# Mutating a minibinder against a DjlA domain-containing protein

The binder covers a mostly helical surface formed by the two ends of its target's sequence. That target is a co-chaperone DjlA N-terminal domain-containing protein from Lachnospiraceae, possibly a single domain of it. All structures and binding effects here are model predictions, not experimental findings.

Target sequence: MLKDDYIMRMINEMIHAVLVLLLGKDSENGEKLELPEVTEDNTFQKLIAMAGEGQINEAENMLWDLLEDNEIKYFQMALLFYDYLNDLDDDVLEQGDFSREEIADGLARVMKLYGYEDMARTFLI

Starting binder, 65 residues: SREEDIEYAGELIRLIEIFERKKERNERMYEEEPSEEIAEAIEFLKKLLVEVREMLERTIERILQ

Backbone model:
Amino acid sequence: MLKDDYIMRMINEMIHAVLVLLLGKDSENGEKLELPEVTEDNTFQKLIAMAGEGQINEAENMLWDLLEDNEIKYFQMALLFYDYLNDLDDDVLEQGDFSREEIADGLARVMKLYGYEDMARTFLI
Amino acid sequence: SREEDIEYAGELIRLIEIFERKKERNERMYEEEPSEEIAEAIEFLKKLLVEVREMLERTIERILQ
Repeated sequence: MLKDDYIMRMINEMIHAVLVLLLGKDSENGEKLELPEVTEDNTFQKLIAMAGEGQINEAENMLWDLLEDNEIKYFQMALLFYDYLNDLDDDVLEQGDFSREEIADGLARVMKLYGYEDMARTFLI
Repeated sequence: SREEDIEYAGELIRLIEIFERKKERNERMYEEEPSEEIAEAIEFLKKLLVEVREMLERTIERILQ
């Protein structure tokens, strides 16, 4: 119980940190990252709707298919997706056959894919 | 814009607080039970704090110009 609350906070803080750092790269990069409005994206809204209805593994699989293109907007989608899962009650996660360990594992994999492995290792110990 | 920079500066300040807390926690863990993994985390956080503080300084300079 108390351990789960601590892990949930660490996940939230790590996601927030990466999103803030991505904004900094966009504003200071002469080539502009052009961070899109991910929360208004139809595909993202579908992912969140699927997860909220209990189809969490199916939503995660769809997300990982998108990540094959290795675009920054999909990194943002992944960060926001795992942040959404992290905010779900334990009962909702269990109903979707998912766990908080799987949230941390999936997030660590996305972080590694996009070059943030050191951050994930630091926050998740 | 100035408004965007002000908001971003606030986010960077919050990030510094997060990284400082994590570093202090790792420093306590290291004193209780030293390990190379914890030492590497502390060094990573130190470098990250330097970078974020520099980002904050530049953002404040933009706001004040």

Each trial mutates the best binder so far, called the parent, and is compared with it.

## p.Leu15Tyr + p.Ile18Arg

What happens when two aliphatic residues in the binder's first helix grow larger and more polar? Predicted affinity decreases sharply, and no reliable binding pose emerges. In the parent, Leu15 rests on target Ala17, Val20 and Leu21, and Ile18 on target Glu13 and Phe123. Tyrosine may crowd that hydrophobic patch, or arginine may bury a charge.

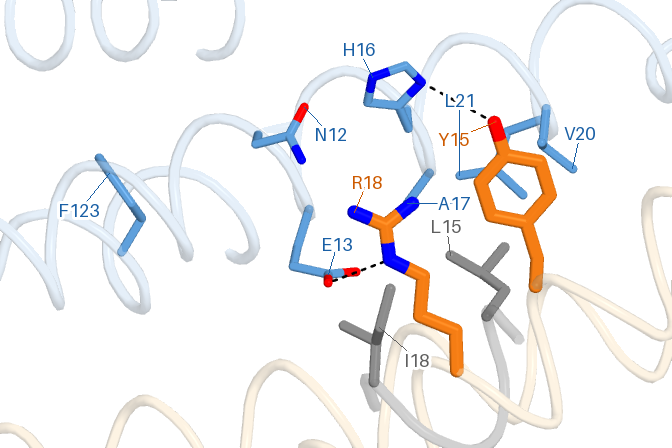
The p.Leu15Tyr + p.Ile18Arg sites near target Ala17, Val20, Leu21 and Phe123, with old side chains gray, new ones orange and target residues blue. In every panel, a dashed line is a polar contact in that particular model; some don't hold up in repeat predictions, and the text doesn't count them.

## p.Tyr8Ser + p.Arg25Lys

How does the first helix fare with two smaller side chains? The pair is predicted to weaken binding. Binder Tyr8 lies against target Val20, Leu23 and Gly24 and hydrogen-bonds to the backbone there, whereas serine only grazes Leu23. Lys25 likewise gives up arginine's hydrogen bond and packing with target Tyr6. Either loss could matter.

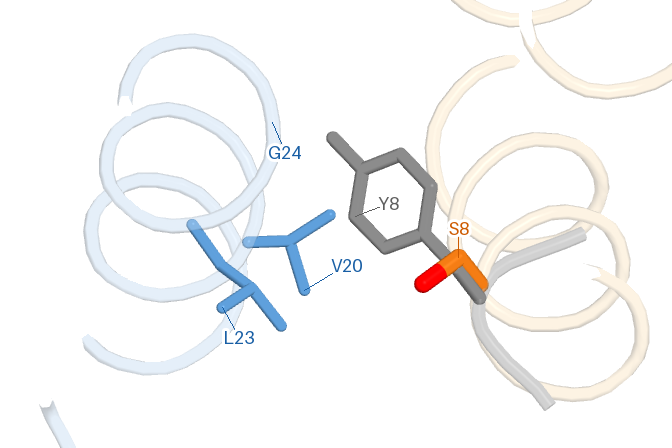
The p.Tyr8Ser site beside target Val20, Leu23 and Gly24.

## p.Asn26Arg + p.Ala41Leu

What do longer side chains do near the target's C-terminus? Predicted binding is essentially unchanged, so the parent stays. Binder Arg26 gains hydrogen bonds to the backbone of target Thr122 and Ile125, while Leu41 shifts from target Thr122 to Arg121 and Ile125. Binder Ile18 and Phe19 lose some hydrophobic packing, perhaps offsetting the gains.

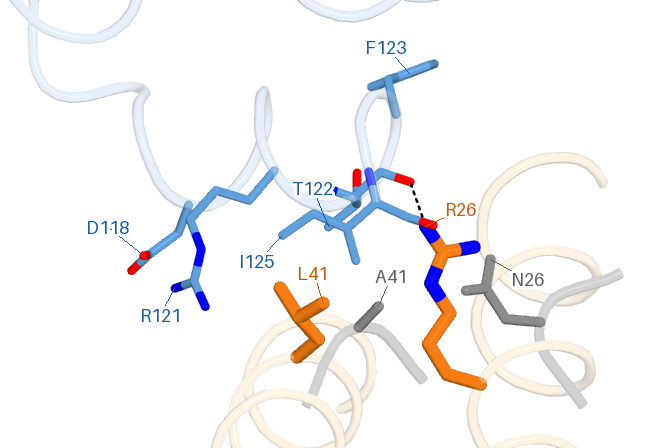
The p.Asn26Arg + p.Ala41Leu sites near target Arg121, Thr122 and Ile125.

## p.Tyr8Ile + p.Val52Phe

Can one aromatic ring be removed and another added on the second helix? This is computed to be highly unfavorable, with no dependable pose. Isoleucine lacks the hydroxyl that lets binder Tyr8 bond to the target backbone. Val52 only brushes target Leu21, and phenylalanine there might disturb the binder's own packing.

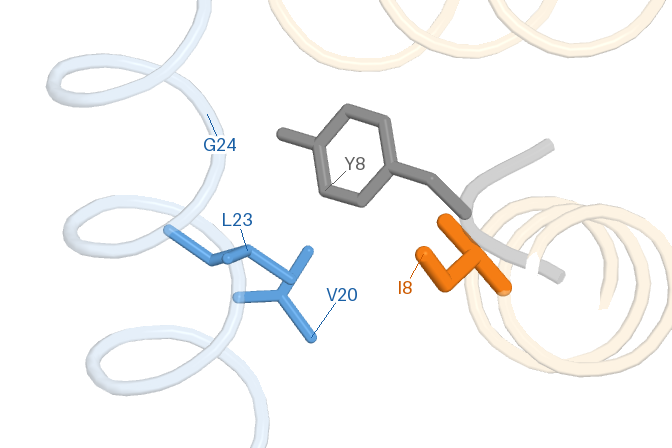
The p.Tyr8Ile site with target Val20, Leu23 and Gly24.

## p.Glu11Thr + p.Ala41Gln

What follows from placing a neutral polar residue on each helix? Predicted binding is greatly reduced, and the pose becomes uncertain. Threonine may be too short to keep binder Glu11's hydrogen bond to target His16. Glutamine replaces Ala41 against target Thr122, where size alone seems an unlikely problem, since leucine is tolerated.

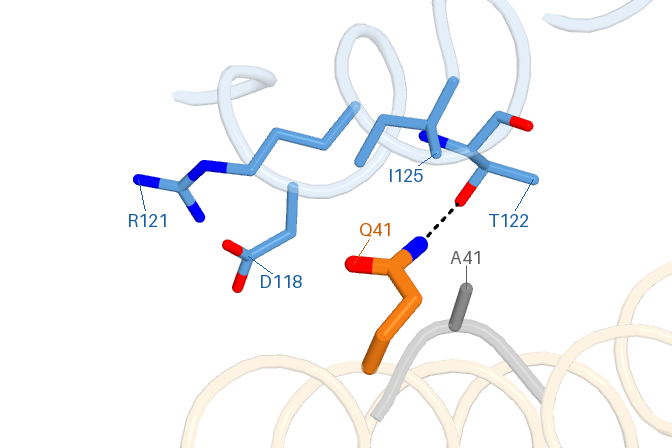
The p.Ala41Gln site facing target Arg121, Thr122 and Ile125.

## p.Ala41Tyr + p.Phe44Asn

What if the second helix carries its ring one turn earlier? Predicted affinity decreases steeply, without a convincing pose. Binder Phe44 covers target Asp118, Met119 and Thr122, and Ala41 sits close to Thr122. A rigid tyrosine may not fit there, though asparagine's share in the result is unknown.

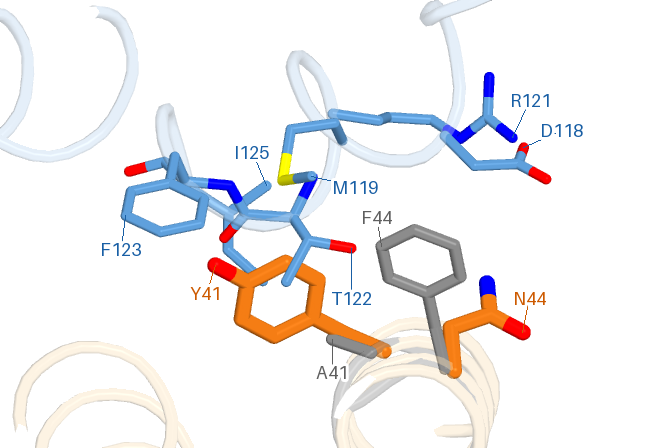
The p.Ala41Tyr + p.Phe44Asn variant laid onto the parent's pose, near target Asp118, Met119 and Thr122.

## p.Phe44Ser + p.Leu45Asn

How does the second helix respond when two hydrophobic residues turn polar? Predicted binding is improved, and this variant becomes the parent. Binder Ser44 trades the ring's broad packing for a hydrogen bond and contact with target Asp118. Asn45 keeps leucine's contact with target Thr122 and adds a backbone hydrogen bond, while binder Asn26 also bonds to Thr122's backbone. These polar target residues may prefer partners that replace the hydrogen bonds of displaced water, but neither mutation is tested alone.

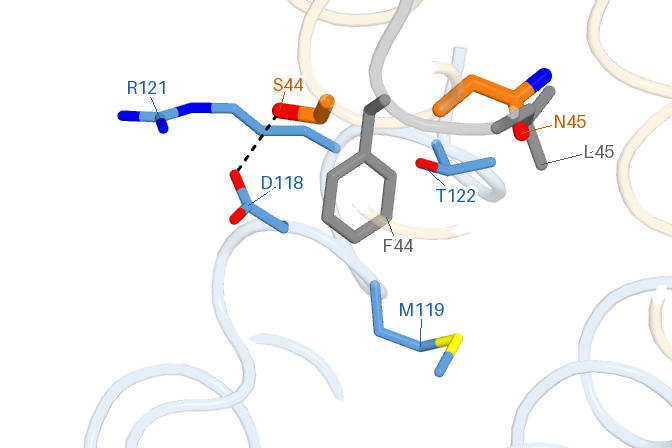
The p.Phe44Ser + p.Leu45Asn sites against target Asp118 and Thr122.

## p.Asn45Glu + p.Lys47Met

What comes of making this stretch more negative? The change is computed to be strongly unfavorable, and no trustworthy pose results. Methionine cannot form binder Lys47's salt bridge with target Asp118. Glutamate replaces Asn45 at target Thr122, bringing an acid close to that same aspartate, so charge is a plausible cause.

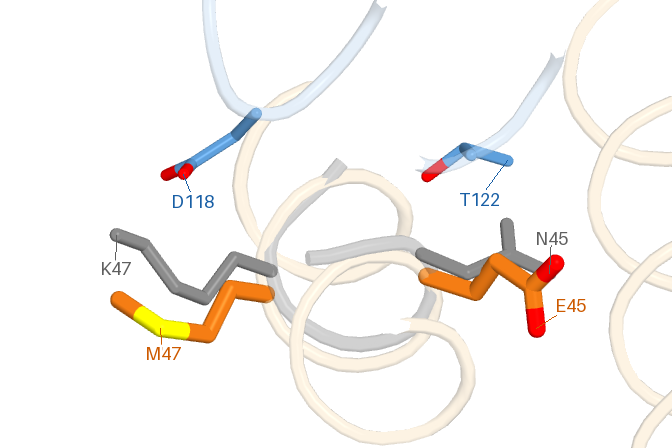
The p.Asn45Glu + p.Lys47Met sites near target Asp118 and Thr122.

## p.Leu15Gly + p.Phe19Trp

What happens when one hydrophobic residue shrinks and its neighbor grows? Binding is predicted to weaken greatly, leaving the pose unresolved. Glycine removes binder Leu15's side chain and tends to destabilize helices. Tryptophan may overfill the space Phe19 occupies among target Ala17, Met119 and Phe123.

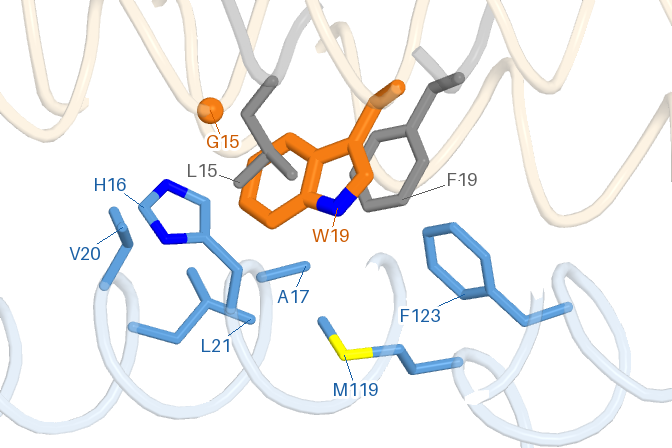
The p.Leu15Gly + p.Phe19Trp sites by target Ala17, Val20, Met119 and Phe123.

## p.Leu12Met + p.Arg25Lys

How do two conservative swaps fare? Predicted affinity decreases. Binder Met12 loses leucine's faint touch on target Val20. Lys25 keeps a hydrogen bond to target Tyr6 but not arginine's packing. Both lysine variants fare worse, although each carries another mutation.

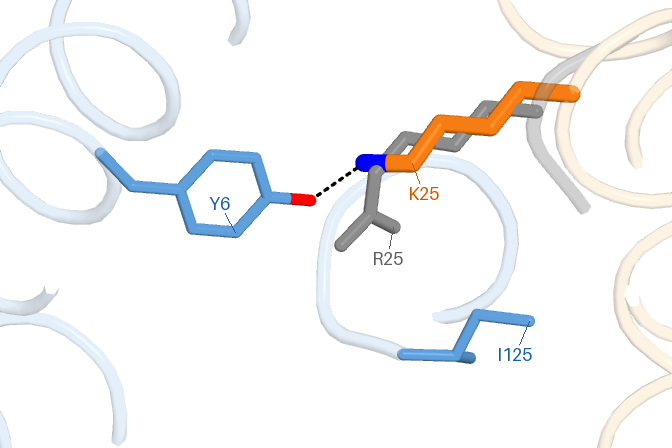
The p.Arg25Lys site with target Tyr6 and Ile125.

## p.Arg25Gln + p.Met55Lys

What if a positive charge leaves the first helix and another joins the second? Predicted binding is about unchanged, and the parent is kept. Binder Gln25 scarcely reaches target Tyr6. Lys55 retains methionine's contact with target Leu21, probably through its aliphatic stem, but not with Gly24. Binder Tyr8 also loses several contacts, so the contacts do not explain the even result.

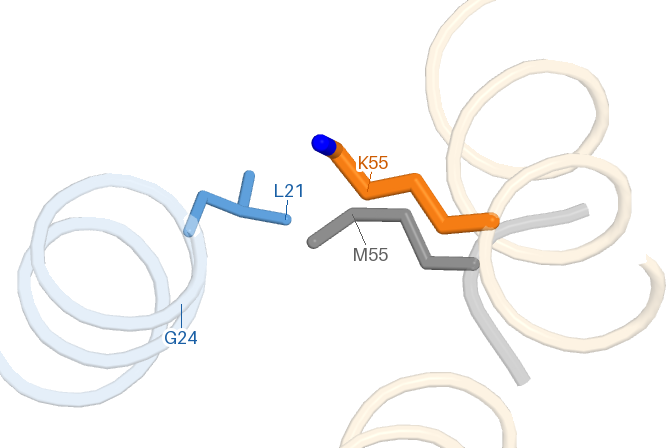
The p.Met55Lys site beside target Leu21 and Gly24.

## p.Ser44Lys + p.Leu48Asn

What do an added charge and an amide do near target Asp118? Predicted binding is markedly reduced. Binder Lys44 replaces serine's hydrogen bond with a salt bridge to Asp118, but Asn48 loses leucine's packing on target Asp118 and Met119. Binder Asn26 and Asn45 also lose hydrogen bonds to target Thr122. The salt bridge apparently cannot make up for these losses.

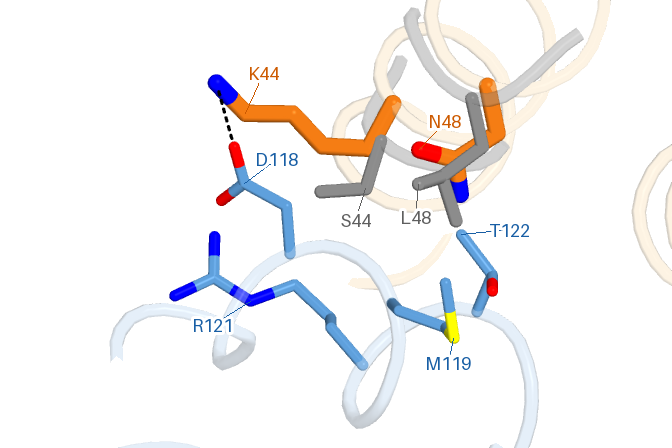
The p.Ser44Lys + p.Leu48Asn sites near target Asp118, Met119 and Thr122.

## p.Leu12Ala + p.Arg21Tyr

What is the effect of trimming a leucine and turning an arginine aromatic? The pair is computed to be very unfavorable. Binder Ala12 skims target Val20 much as leucine does. Tyr21 makes no lasting contact, giving up arginine's salt bridge with target Glu13. Binder Lys22 pairs with Glu13 instead and loses its hydrogen bonds to target Tyr6 and Phe123, a rearrangement that may be costly.

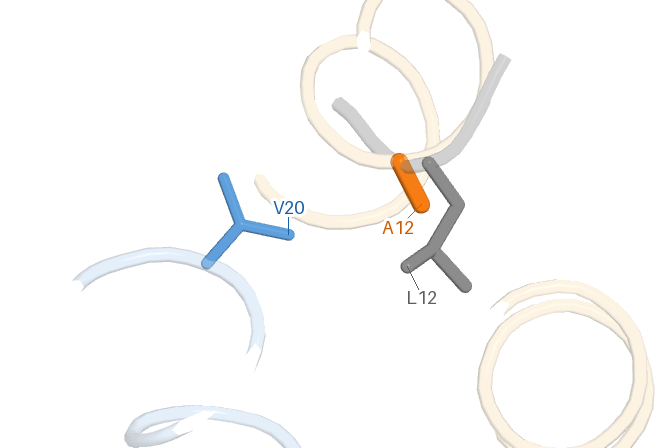
The p.Leu12Ala site near target Val20.

## p.Arg14Tyr + p.Lys22Leu

How does the first helix fare with two fewer positive charges? Predicted affinity increases, making this the new parent. Binder Tyr14 rests on target His16, where arginine has no steady contact. Leu22 gives up lysine's hydrogen bonds and packs against target Met10 and Phe123, nonpolar neighbors that plausibly suit it. Binder Asn26 and Asn45 gain hydrogen bonds to target Thr122.

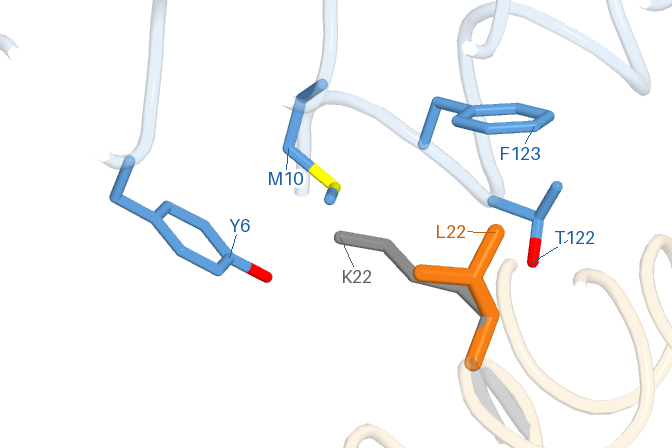
The p.Lys22Leu site among target Tyr6, Met10, Thr122 and Phe123.

## p.Tyr14Arg + p.Leu22Val

What happens when arginine returns and position 22 shrinks? This is predicted to strengthen binding, and the variant is carried forward. Binder Arg14 lacks tyrosine's contact with target His16. Val22 leaves target Met10 and packs on Thr122 and Phe123, while binder Arg25 gains a hydrogen bond to the backbone of target Ile125.

The variant differs from the earlier Lys22 parent only at position 22, so valine accounts for the predicted gain over that design. A compact nonpolar group may let the target's C-terminus settle closer.

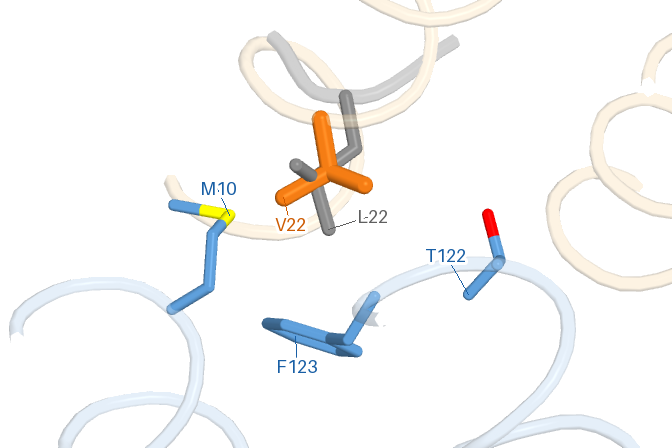
The p.Leu22Val site with target Met10, Thr122 and Phe123.

## p.Lys47Tyr + p.Leu48Val

How does the second helix take a ring beside a shorter aliphatic residue? Predicted affinity decreases substantially. Binder Tyr47 touches target Asp118 but cannot form lysine's salt bridge, while Val48 keeps leucine's partners, target Asp118 and Met119. Binder Arg25 and Asn26 also lose hydrogen bonds to the target's C-terminal stretch. The missing charge pair is a likely contributor, as with Met47.

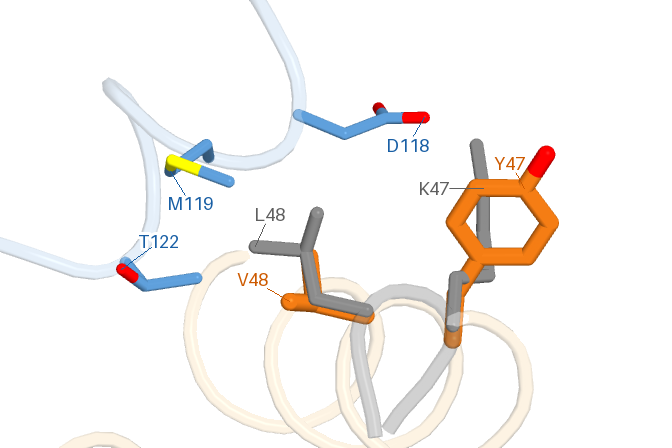
The p.Lys47Tyr + p.Leu48Val sites against target Asp118 and Met119.

## p.Leu15Val + p.Arg25Gln

What follows from shortening two first-helix residues? Predicted binding is roughly unchanged, and the parent stands. Binder Val15 keeps target Ala17 and Val20 but loses Leu21, which binder Val52 now contacts. Gln25 packs on target Tyr6 without arginine's hydrogen bonds, suggesting that those are dispensable.

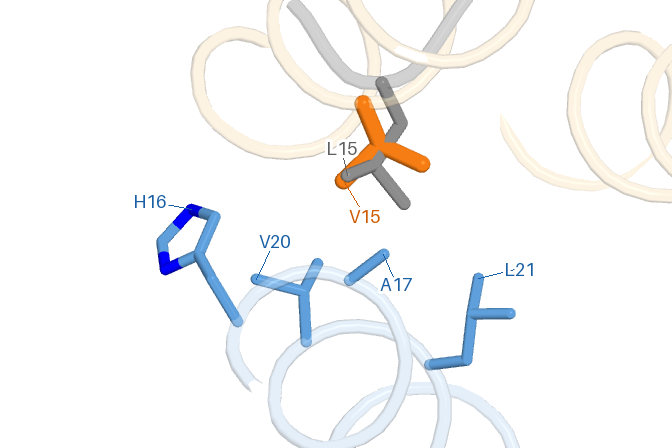
The p.Leu15Val site by target Ala17, Val20 and Leu21.

## What the target wants from a binder

The best design carries p.Lys22Val + p.Phe44Ser + p.Leu45Asn. Its predicted binding is greatly improved over the start, and its interface is modelled with confidence.

Final sequence: SREEDIEYAGELIRLIEIFERVKERNERMYEEEPSEEIAEAIESNKKLLVEVREMLERTIERILQ

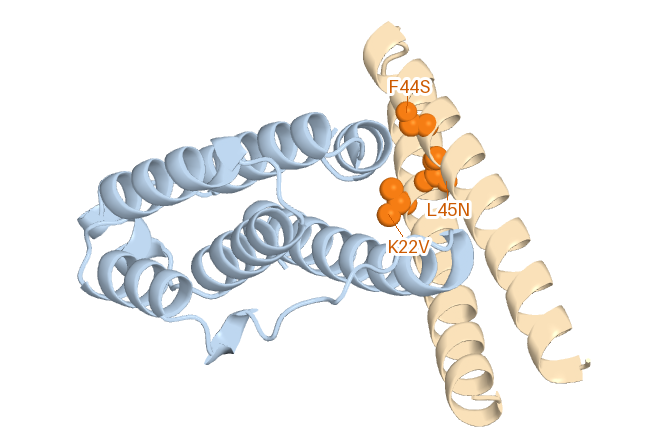
The whole final complex, with the target pale blue, the binder pale orange and side chains that differ from the start as orange spheres.

The predictions favor a hydrophobic center. Binder Leu15, Ile18, Phe19 and Leu48 cover target Ala17, Val20, Leu21, Met119 and Phe123, with valine also tolerated at 15. Position 22 does best with a compact nonpolar side chain, and Tyr8 supplies a ring and backbone hydrogen bonds at one edge.

Around target Asp118, Arg121 and Thr122, they favor small, neutral hydrogen-bonding residues: binder Ser44 and Asn45 together, supported by Asn26. Binder Lys47 and Arg21 provide positive partners for target Asp118 and Glu13. Binder Arg58 and Arg62 pair with target Glu28, though neither is tested.

The predictions disfavor variants that remove the charge at binder position 21 or 47, replace Tyr8, put glycine or tyrosine at 15, put glutamine or tyrosine at 41, or shorten Leu48. Position 25 accepts glutamine, whereas both lysine variants fare worse. Because these mutations come in pairs, the cautions apply most firmly to the combinations tried.